The target is a bacterial DUF4402 domain-containing protein.

Target sequence: MMSASNLVLVQTAVLQPQAFVTIAVDTAYVASQQGQNISHGVYMMDNQVSNGSTNEGQMELSTVVPVGSLIGFNTVPINPGSGDTVIITGFTVSQGSVFGSQGYPQQQPPIGTEPVGAYWIGQAMNVGHQTYQIQIKVTVGQLRPISYYVNWDPFITAK

Starting minibinder: QIKIFSEESVKKIQKKVNFEQFHEIYRSFFKLYFYALQGEIEYVEEAIDEVIEIIKKYAKKLGLLLKKLAINLIEKLQENGLDIDDSILIKIN

The predicted pose of the binder on its target:
Amino acid sequence: MMSASNLVLVQTAVLQPQAFVTIAVDTAYVASQQGQNISHGVYMMDNQVSNGSTNEGQMELSTVVPVGSLIGFNTVPINPGSGDTVIITGFTVSQGSVFGSQGYPQQQPPIGTEPVGAYWIGQAMNVGHQTYQIQIKVTVGQLRPISYYVNWDPFITAK
Amino acid sequence: QIKIFSEESVKKIQKKVNFEQFHEIYRSFFKLYFYALQGEIEYVEEAIDEVIEIIKKYAKKLGLLLKKLAINLIEKLQENGLDIDDSILIKIN
């Protein structure tokens, strides 16, 4: 089984999420729509189906985790040879929600060769249900790169 | 990095289908790959059934391409130590 692991984190800090959300993006499709009205081309999966996650493979994944869980978020393009990149630029979450002020996802050092911004970790601090908005920056092309911003509202529940 | 389809395979599929059809195809393979890597064996079997239906649905447009890609993906997962029964490969063939 391949999972996100970080030897540096084992040596310096305990930030080893057991819940992972992977966001795969069709960068060519996003570019063809100029980043506007994206309803396809974003595929979210987690490893929490046994805990009740639904909408696996959909754009608006509904993640279910135990309260206290660390949740890793990672972005990848679906076309590995393109030279395109996908990073998360931020999360918009409300106070007193699942993440709360203390569990807001934070950018982490990339795993392997991924760009800065492709890996984030949050924590489910509170029991409840939350809609959160995630924003990504999709960069297409190497010689004359063009960037597009996409945001959408997946769900998280902590029990 | 997740490498479900090579760049060449993506191009071959995209020449024959529109974006919505490509999303349907890619999502089915992505679910299979992801469930397998996470050890969610019960959901792997469901994902394989979905991939088989996608292979059937697009056989006219893509010939044997999706079947070949599915077999290669499963063999690669088995090579990486995932306990996927060879009967699944028979089911796809």
């Amino acid at each position: 089984m391949m999972s996100a692991s970080n030897l540096v984190l084992v040596q310096t800090a305990v930030l080893q999420p057991q819940a992972f959300v992977t966001i795969a993006v069709d960068t060519a499709y996003v570019a063809s729509q100029q980043g506007q009205n994206i309803s396809h081309g974003v595929y979210m999966m987690d490893n929490q189906v046994s805990n009740g996650s639904t909408n696996e493979g959909q754009m608006e994944l509904s993640t279910v985790v135990p309260v206290g869980s660390l949740i890793g978020f990672n972005t990848v393009p679906i076309n590995p040879g393109s030279g395109d990149t996908v990073i998360i630029t931020g999360f918009t979450v409300s106070q007193g929600s699942v993440f709360g002020s203390q569990g807001y996802p934070q950018q982490q050092p990339p795993i392997g060769t991924e760009p800065v911004g492709a890996y984030w970790i949050g924590q489910a601090m509170n029991v409840g249900h939350q809609t959160y908005q995630i924003q990504i920056k999709v960069t297409v092309g190497q010689l004359r790169p063009i960037s597009y911003y996409v945001n959408w509202d997946p769900f998280i529940t902590a029990k | 990095q997740i490498k479900i389809f090579s760049e060449e395979s993506v191009k071959k599929i995209q020449k024959k289908v529109n974006f919505e059809q490509f999303h349907e195809i890619y999502r089915s393979f992505f679910k299979l790959y992801f469930y397998a890597l996470q050890g969610e064996i019960e959901y792997v079997e469901e994902a394989i059934d979905e991939v088989i239906e996608i292979i059937k649905k697009y056989a006219k447009k893509l010939g044997l391409l999706l079947k070949k890609l599915a077999i290669n993906l499963i063999e690669k997962l088995q090579e990486n130590g995932l306990d996927i029964d060879d009967s699944i490969l028979i089911k796809i063939n």

Every structure and effect on binding described here was computed, not measured in an experiment.

The prediction for the first swap, K31E, put its effect on binding down as unfavorable. K31, in the binder's helix 2, had rested against target M45, and the variant could not be placed reliably. An acid may sit poorly so near target E56. The starting design remained the template, meaning the best design so far, on which each variant was built.

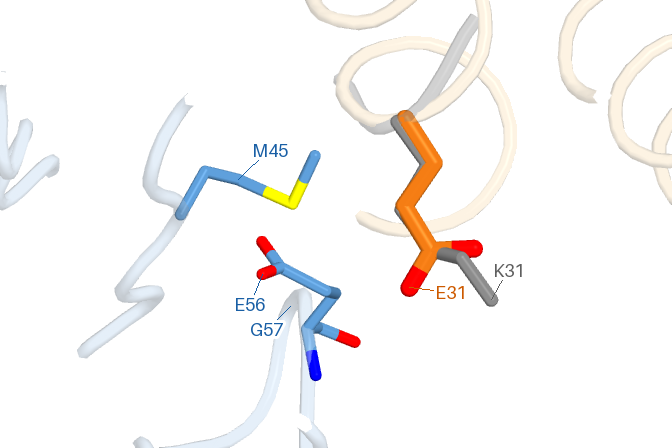
K31E laid onto the earlier pose, with the old side chain gray, the new one orange and target M45, E56 and G57 blue. The close-ups each come from a single predicted structure, whose polar contacts are dashed; the text follows the consensus of the predictions, so the two can differ.

With F19T, the predicted grip on the target tightened. The helix 2 phenylalanine had touched target Y29, while threonine touched both Y29 and H40, so perhaps the smaller side chain fitted more easily. Binder R27 gained a hydrogen bond to the target's E56 backbone, and binder H23 lost one to target Y43. This became the template.

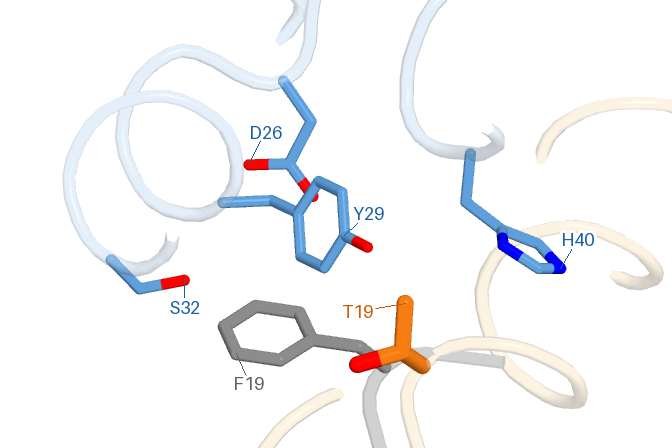
F19T beside target D26, Y29, S32 and H40.

The way I read the prediction, R27T was a loss for binding. Besides its backbone hydrogen bond, this helix 2 arginine had lain against target Y43, G57 and Q58. Threonine gave no dependable pose and was probably too short to span that stretch.

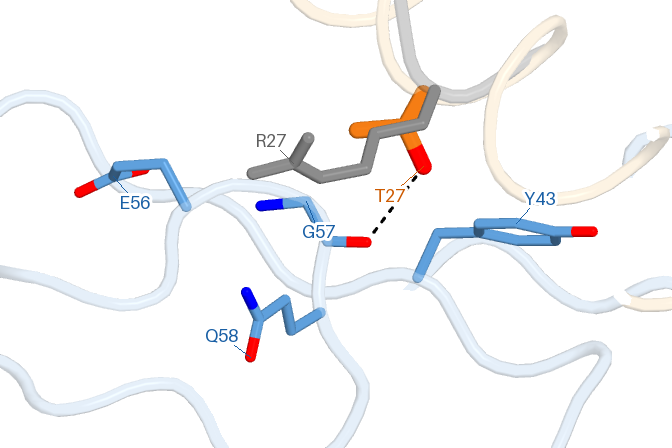
R27T near target Y43, E56, G57 and Q58.

The H23V variant was predicted to be a far weaker binder than the template. H23, also in helix 2, had nestled against target H40 and Y43, and the valine version's placement was uncertain. I suspect this spot needs a flat ring with polar atoms, which valine cannot mimic.

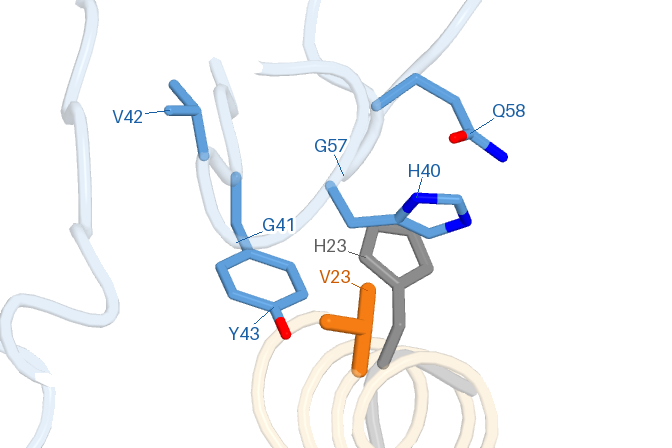
H23V overlaid on the earlier pose, near target H40, G41 and Y43.

For K3E+T19F+H23I+F34I, the computed effect on binding was unfavorable. The binder's loop residue K3 had touched target P80, and F34 in helix 2 had covered target T22, M45, D46 and N47. The variant also undid the helpful F19T and removed the H23 ring. With no trustworthy pose, I couldn't divide the blame.

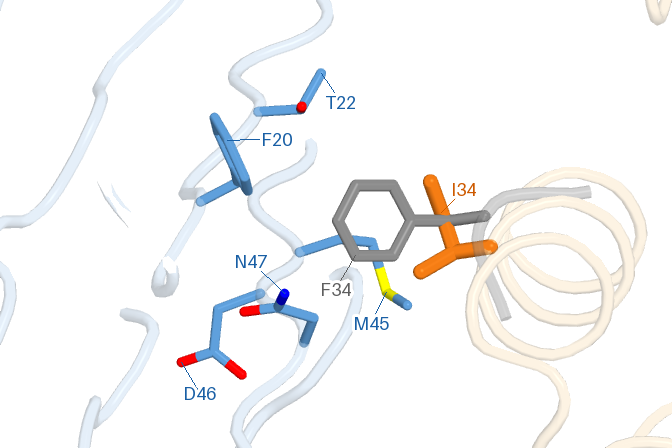
F34I overlaid on the earlier pose, near target T22, M45, D46 and N47.

The modelled grip of I2T+F30S+Y35L+Y43M loosened sharply. Binder I2 had touched target V76, and F30, midway along helix 2, had spanned target T22, A24, Y43 and M45. Binder Y35 had met target M45 and V49, and the binder's own Y43, in helix 3, also reached V49. No clear pose emerged. Losing three aromatic rings probably removed much of the hydrophobic fit.

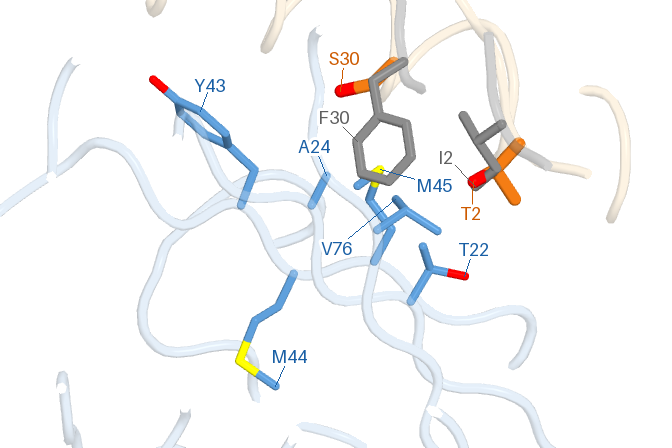
I2T and F30S with target T22, A24, Y43, M45 and V76.

As I saw it, F22Q was a non-event for predicted binding. The helix 2 phenylalanine had leaned on target I78, whereas glutamine found no lasting partner. The binder shifted, shedding some contacts and gaining others, including a hydrogen bond from its E20 to target H40. Those trades may have cancelled out, and the template kept F22.

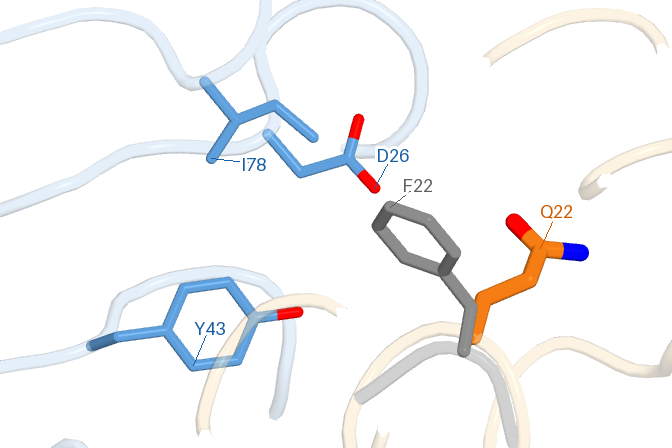
F22Q beside target D26, Y43 and I78.

The R27F variant came out as a weaker predicted binder than the template. It had no reliable pose, but phenylalanine could not have reproduced arginine's hydrogen bond to the target's E56 backbone. Together with R27T, this suggested that the site prefers a long, flexible side chain with a charged tip.

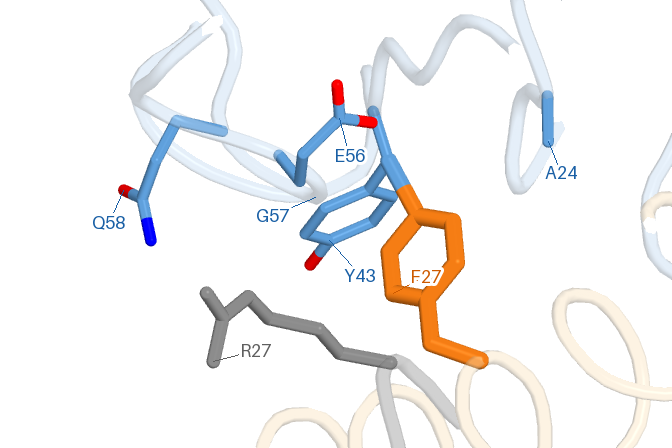
R27F with target A24, Y43, E56, G57 and Q58.

The calculation for I13L+Q14Y+R27F+I41E rated its effect on binding as strongly unfavorable. Binder Q14, in helix 1, had hydrogen-bonded to target D26, while binder I13 and I41 had no stable target contacts. The pose was unresolved. R27F had already hurt alone, and the other swaps may have cost the D26 bond or disturbed the binder's fold.

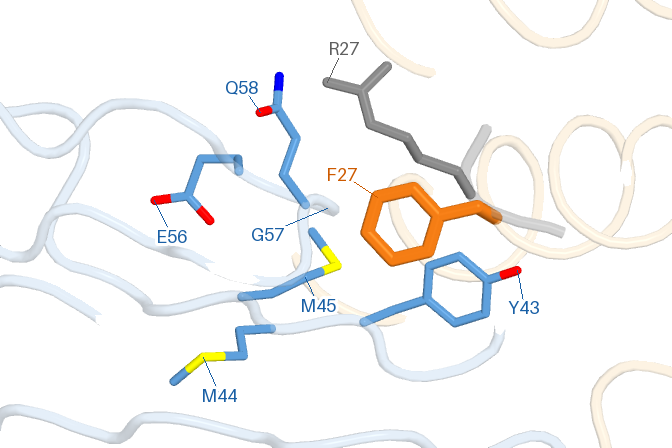
R27F among target Y43, M45, E56, G57 and Q58.

With T19D+F22Y+Y26F, the computed grip tightened. Along helix 2, D19 kept target Y29 but lost H40, Y22 only grazed target D26, and F26 met target Y43 and I78 as the tyrosine had. Binder H23 regained its hydrogen bond to target Y43 and reached Y29, although binder R27 lost its backbone bond. Better seating of H23 may explain the gain, but no single swap could be credited. All three went into the template.

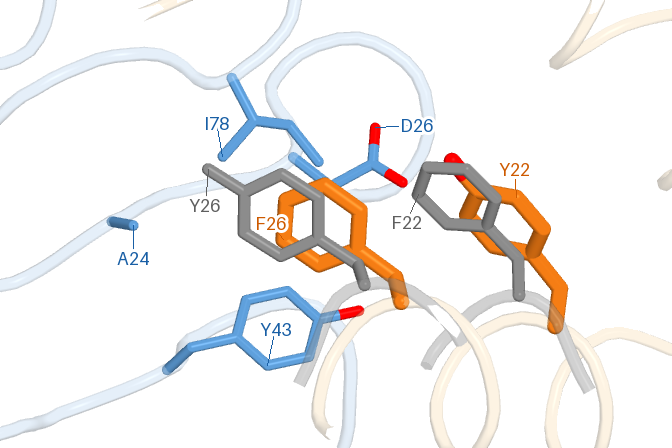
Y26F and F22Y with target A24, D26, Y43 and I78.

To my eye, D19T+F26Y+E40N+I90L was a gain for predicted binding. The reversions at binder positions 19 and 26 kept the same partners. The binder's loop residue E40 had touched target N47; N40 made no lasting contact, and binder Q38 now rested on N47. Binder H23 added target G41, while position 90, in helix 5, stayed off the interface. The contacts did not single out a cause. This became the template, with Y22 carried along.

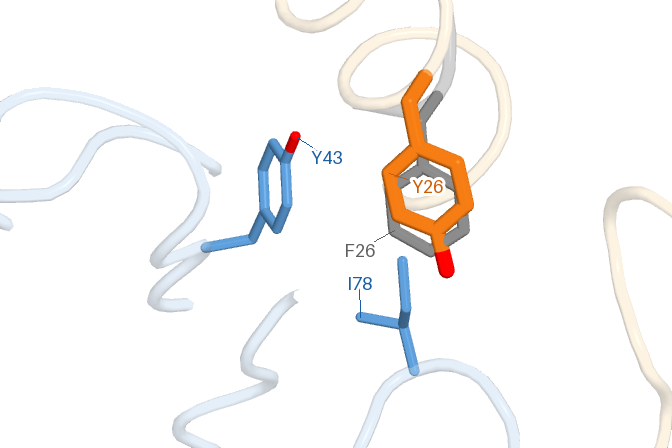
F26Y next to target Y43 and I78.

The Y26I+I41E+E45N+D86K variant was modelled as a much weaker binder than the template. I26 still touched target Y43 but no longer reached I78, and binder F30 traded target A24 and Y43 for I78. The shorter side chain may have let the aromatic patch slip, though the other swaps, off the interface in helices 3 and 5, could have acted through the fold.

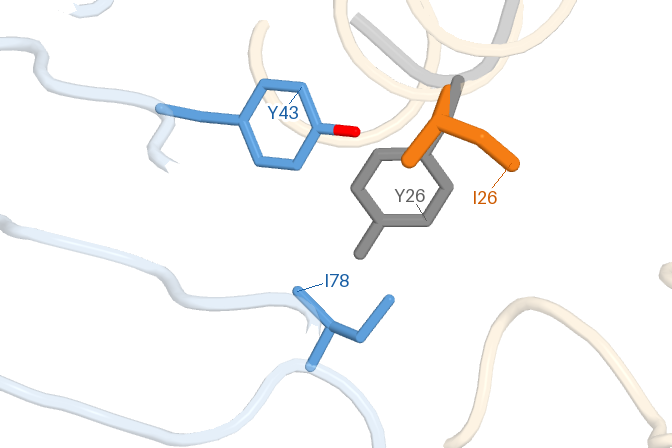
Y26I next to target Y43 and I78.

The predicted effect of E20H+Y26F+R27F+F30W on binding was heavily unfavorable. Binder E20 had lain against target H40, and F30 against target A24, Y43 and M45. The variant could not be positioned with confidence. F26 had been tolerated before, so I'd sooner suspect the missing arginine or an oversized tryptophan, without ruling out E20H.

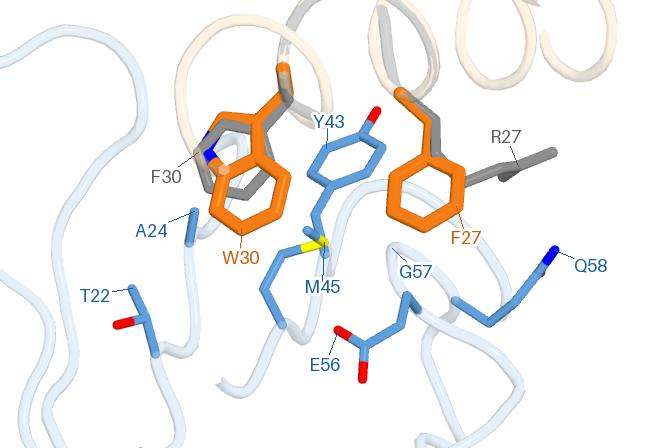
R27F and F30W overlaid on the earlier pose, near target A24, Y43, M45 and Q58.

The expected grip of Y35K loosened greatly. The tyrosine, late in helix 2, had rested on target M45. Lysine instead formed a salt bridge with target E56 and a hydrogen bond to the D46 backbone, while binder H23 lost its packing against target G41 and Y43, and binder F30 lost target A24. Attractive as the new polar contacts looked, they apparently could not repay the lost packing.

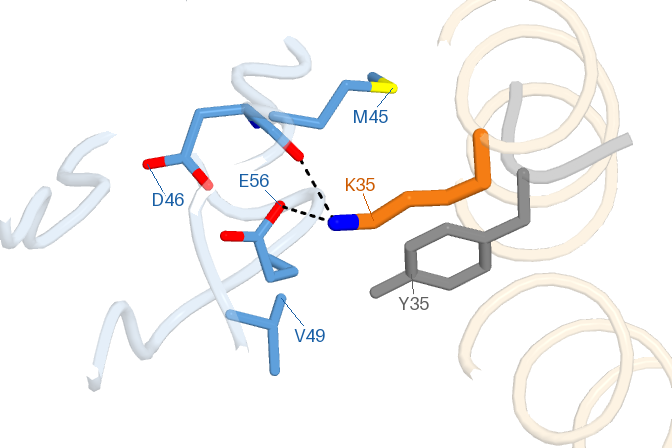
Y35K with target M45, D46, V49 and E56.

I read E20D+Y26G+F34V+Y43I as a large loss for predicted binding. It shortened the acid beside target H40 and removed the binder rings that had covered target Y43, I78, M45 and V49. No credible pose was found. Smaller side chains probably left those surfaces uncovered, and glycine may also have destabilized helix 2.

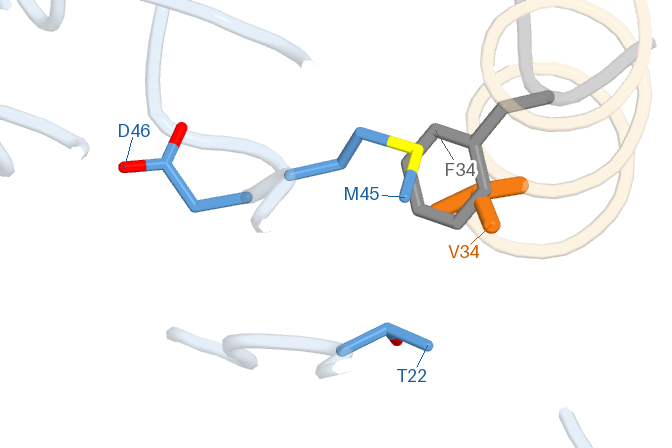
F34V near target T22, M45 and D46.

The Y26L+R27L+Y43N variant was computed to bind far more weakly than the template. Binder Y26 and R27 had both pressed on target Y43, while binder Y43 had touched target V49. The new pose was too uncertain to interpret, but leucine offers neither a ring nor a charge, so plain hydrophobicity may not have been enough.

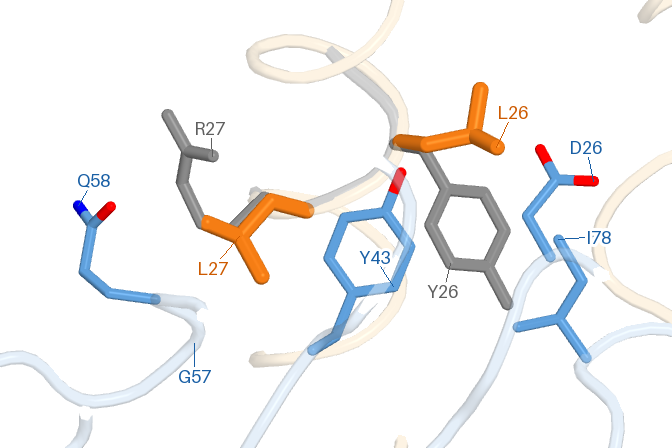
R27L and Y26L overlaid on the earlier pose, near target Y43, G57, Q58 and I78.

For Q1F+E7S+R27V, the modelled effect on binding was very unfavorable. Binder position 1 lost target P80, and position 7 went from brushing target N79 to brushing G81. V27 kept target Y43 but lost G57 and Q58. The pose shifted, taking binder Y26 off target Y43 and binder F30 off target A24. That fitted the other R27 replacements, though this swap was not isolated.

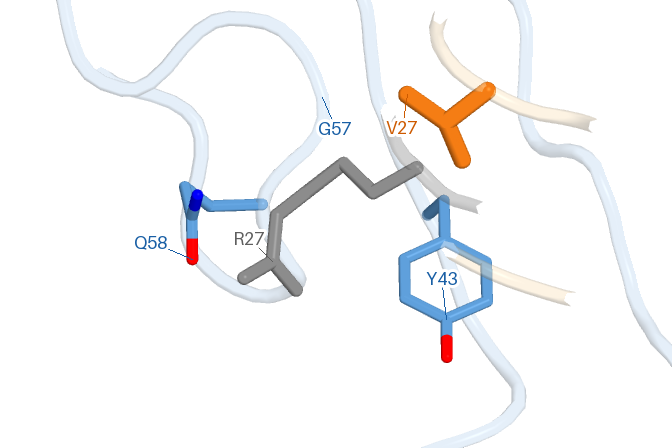
R27V beside target Y43, G57 and Q58.

The best design overall was the template left by D19T+F26Y+E40N+I90L. It differed from the start by F19T+F22Y+E40N+I90L, had a confidently modelled interface and was predicted to bind far better.

Final sequence: QIKIFSEESVKKIQKKVNTEQYHEIYRSFFKLYFYALQGNIEYVEEAIDEVIEIIKKYAKKLGLLLKKLAINLIEKLQENGLDIDDSILLKIN

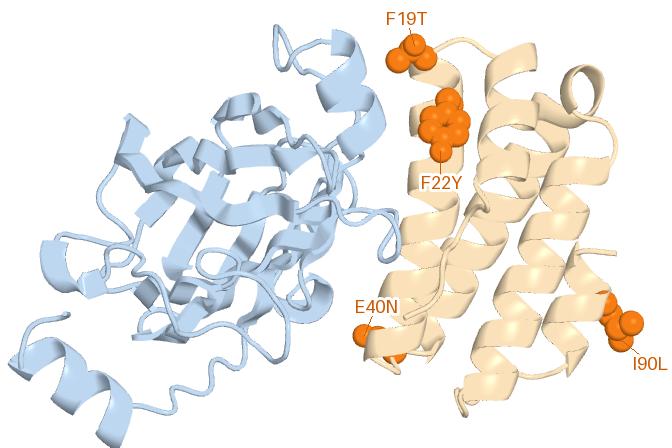
The final complex, with the target pale blue, the binder pale orange and side chains that differ from the start as orange spheres.

For this target, the predictions favored a binder whose helix 2 lays rings across the surface around target Y43 and M45. The clearest evidence, from single swaps, supported histidine at binder position 23 against target H40 and Y43, arginine at 27 reaching target G57 and Q58, and tyrosine at 35 on target M45. Lysine beat glutamate at 31, and threonine beat phenylalanine at 19, beside target Y29.

Combined swaps suggested, less firmly, keeping tyrosine or phenylalanine at binder position 26 to bridge target Y43 and I78, phenylalanines at 30 and 34 around target M45, and binder Y43 on target V49. Binder position 22 looked tolerant, while the separate value of N40 and L90 remained unknown. Going by the predictions, I'd avoid shrinking the central aromatics, replacing H23 or R27 with short or purely hydrophobic side chains, and giving up packing on target M45 for a salt bridge.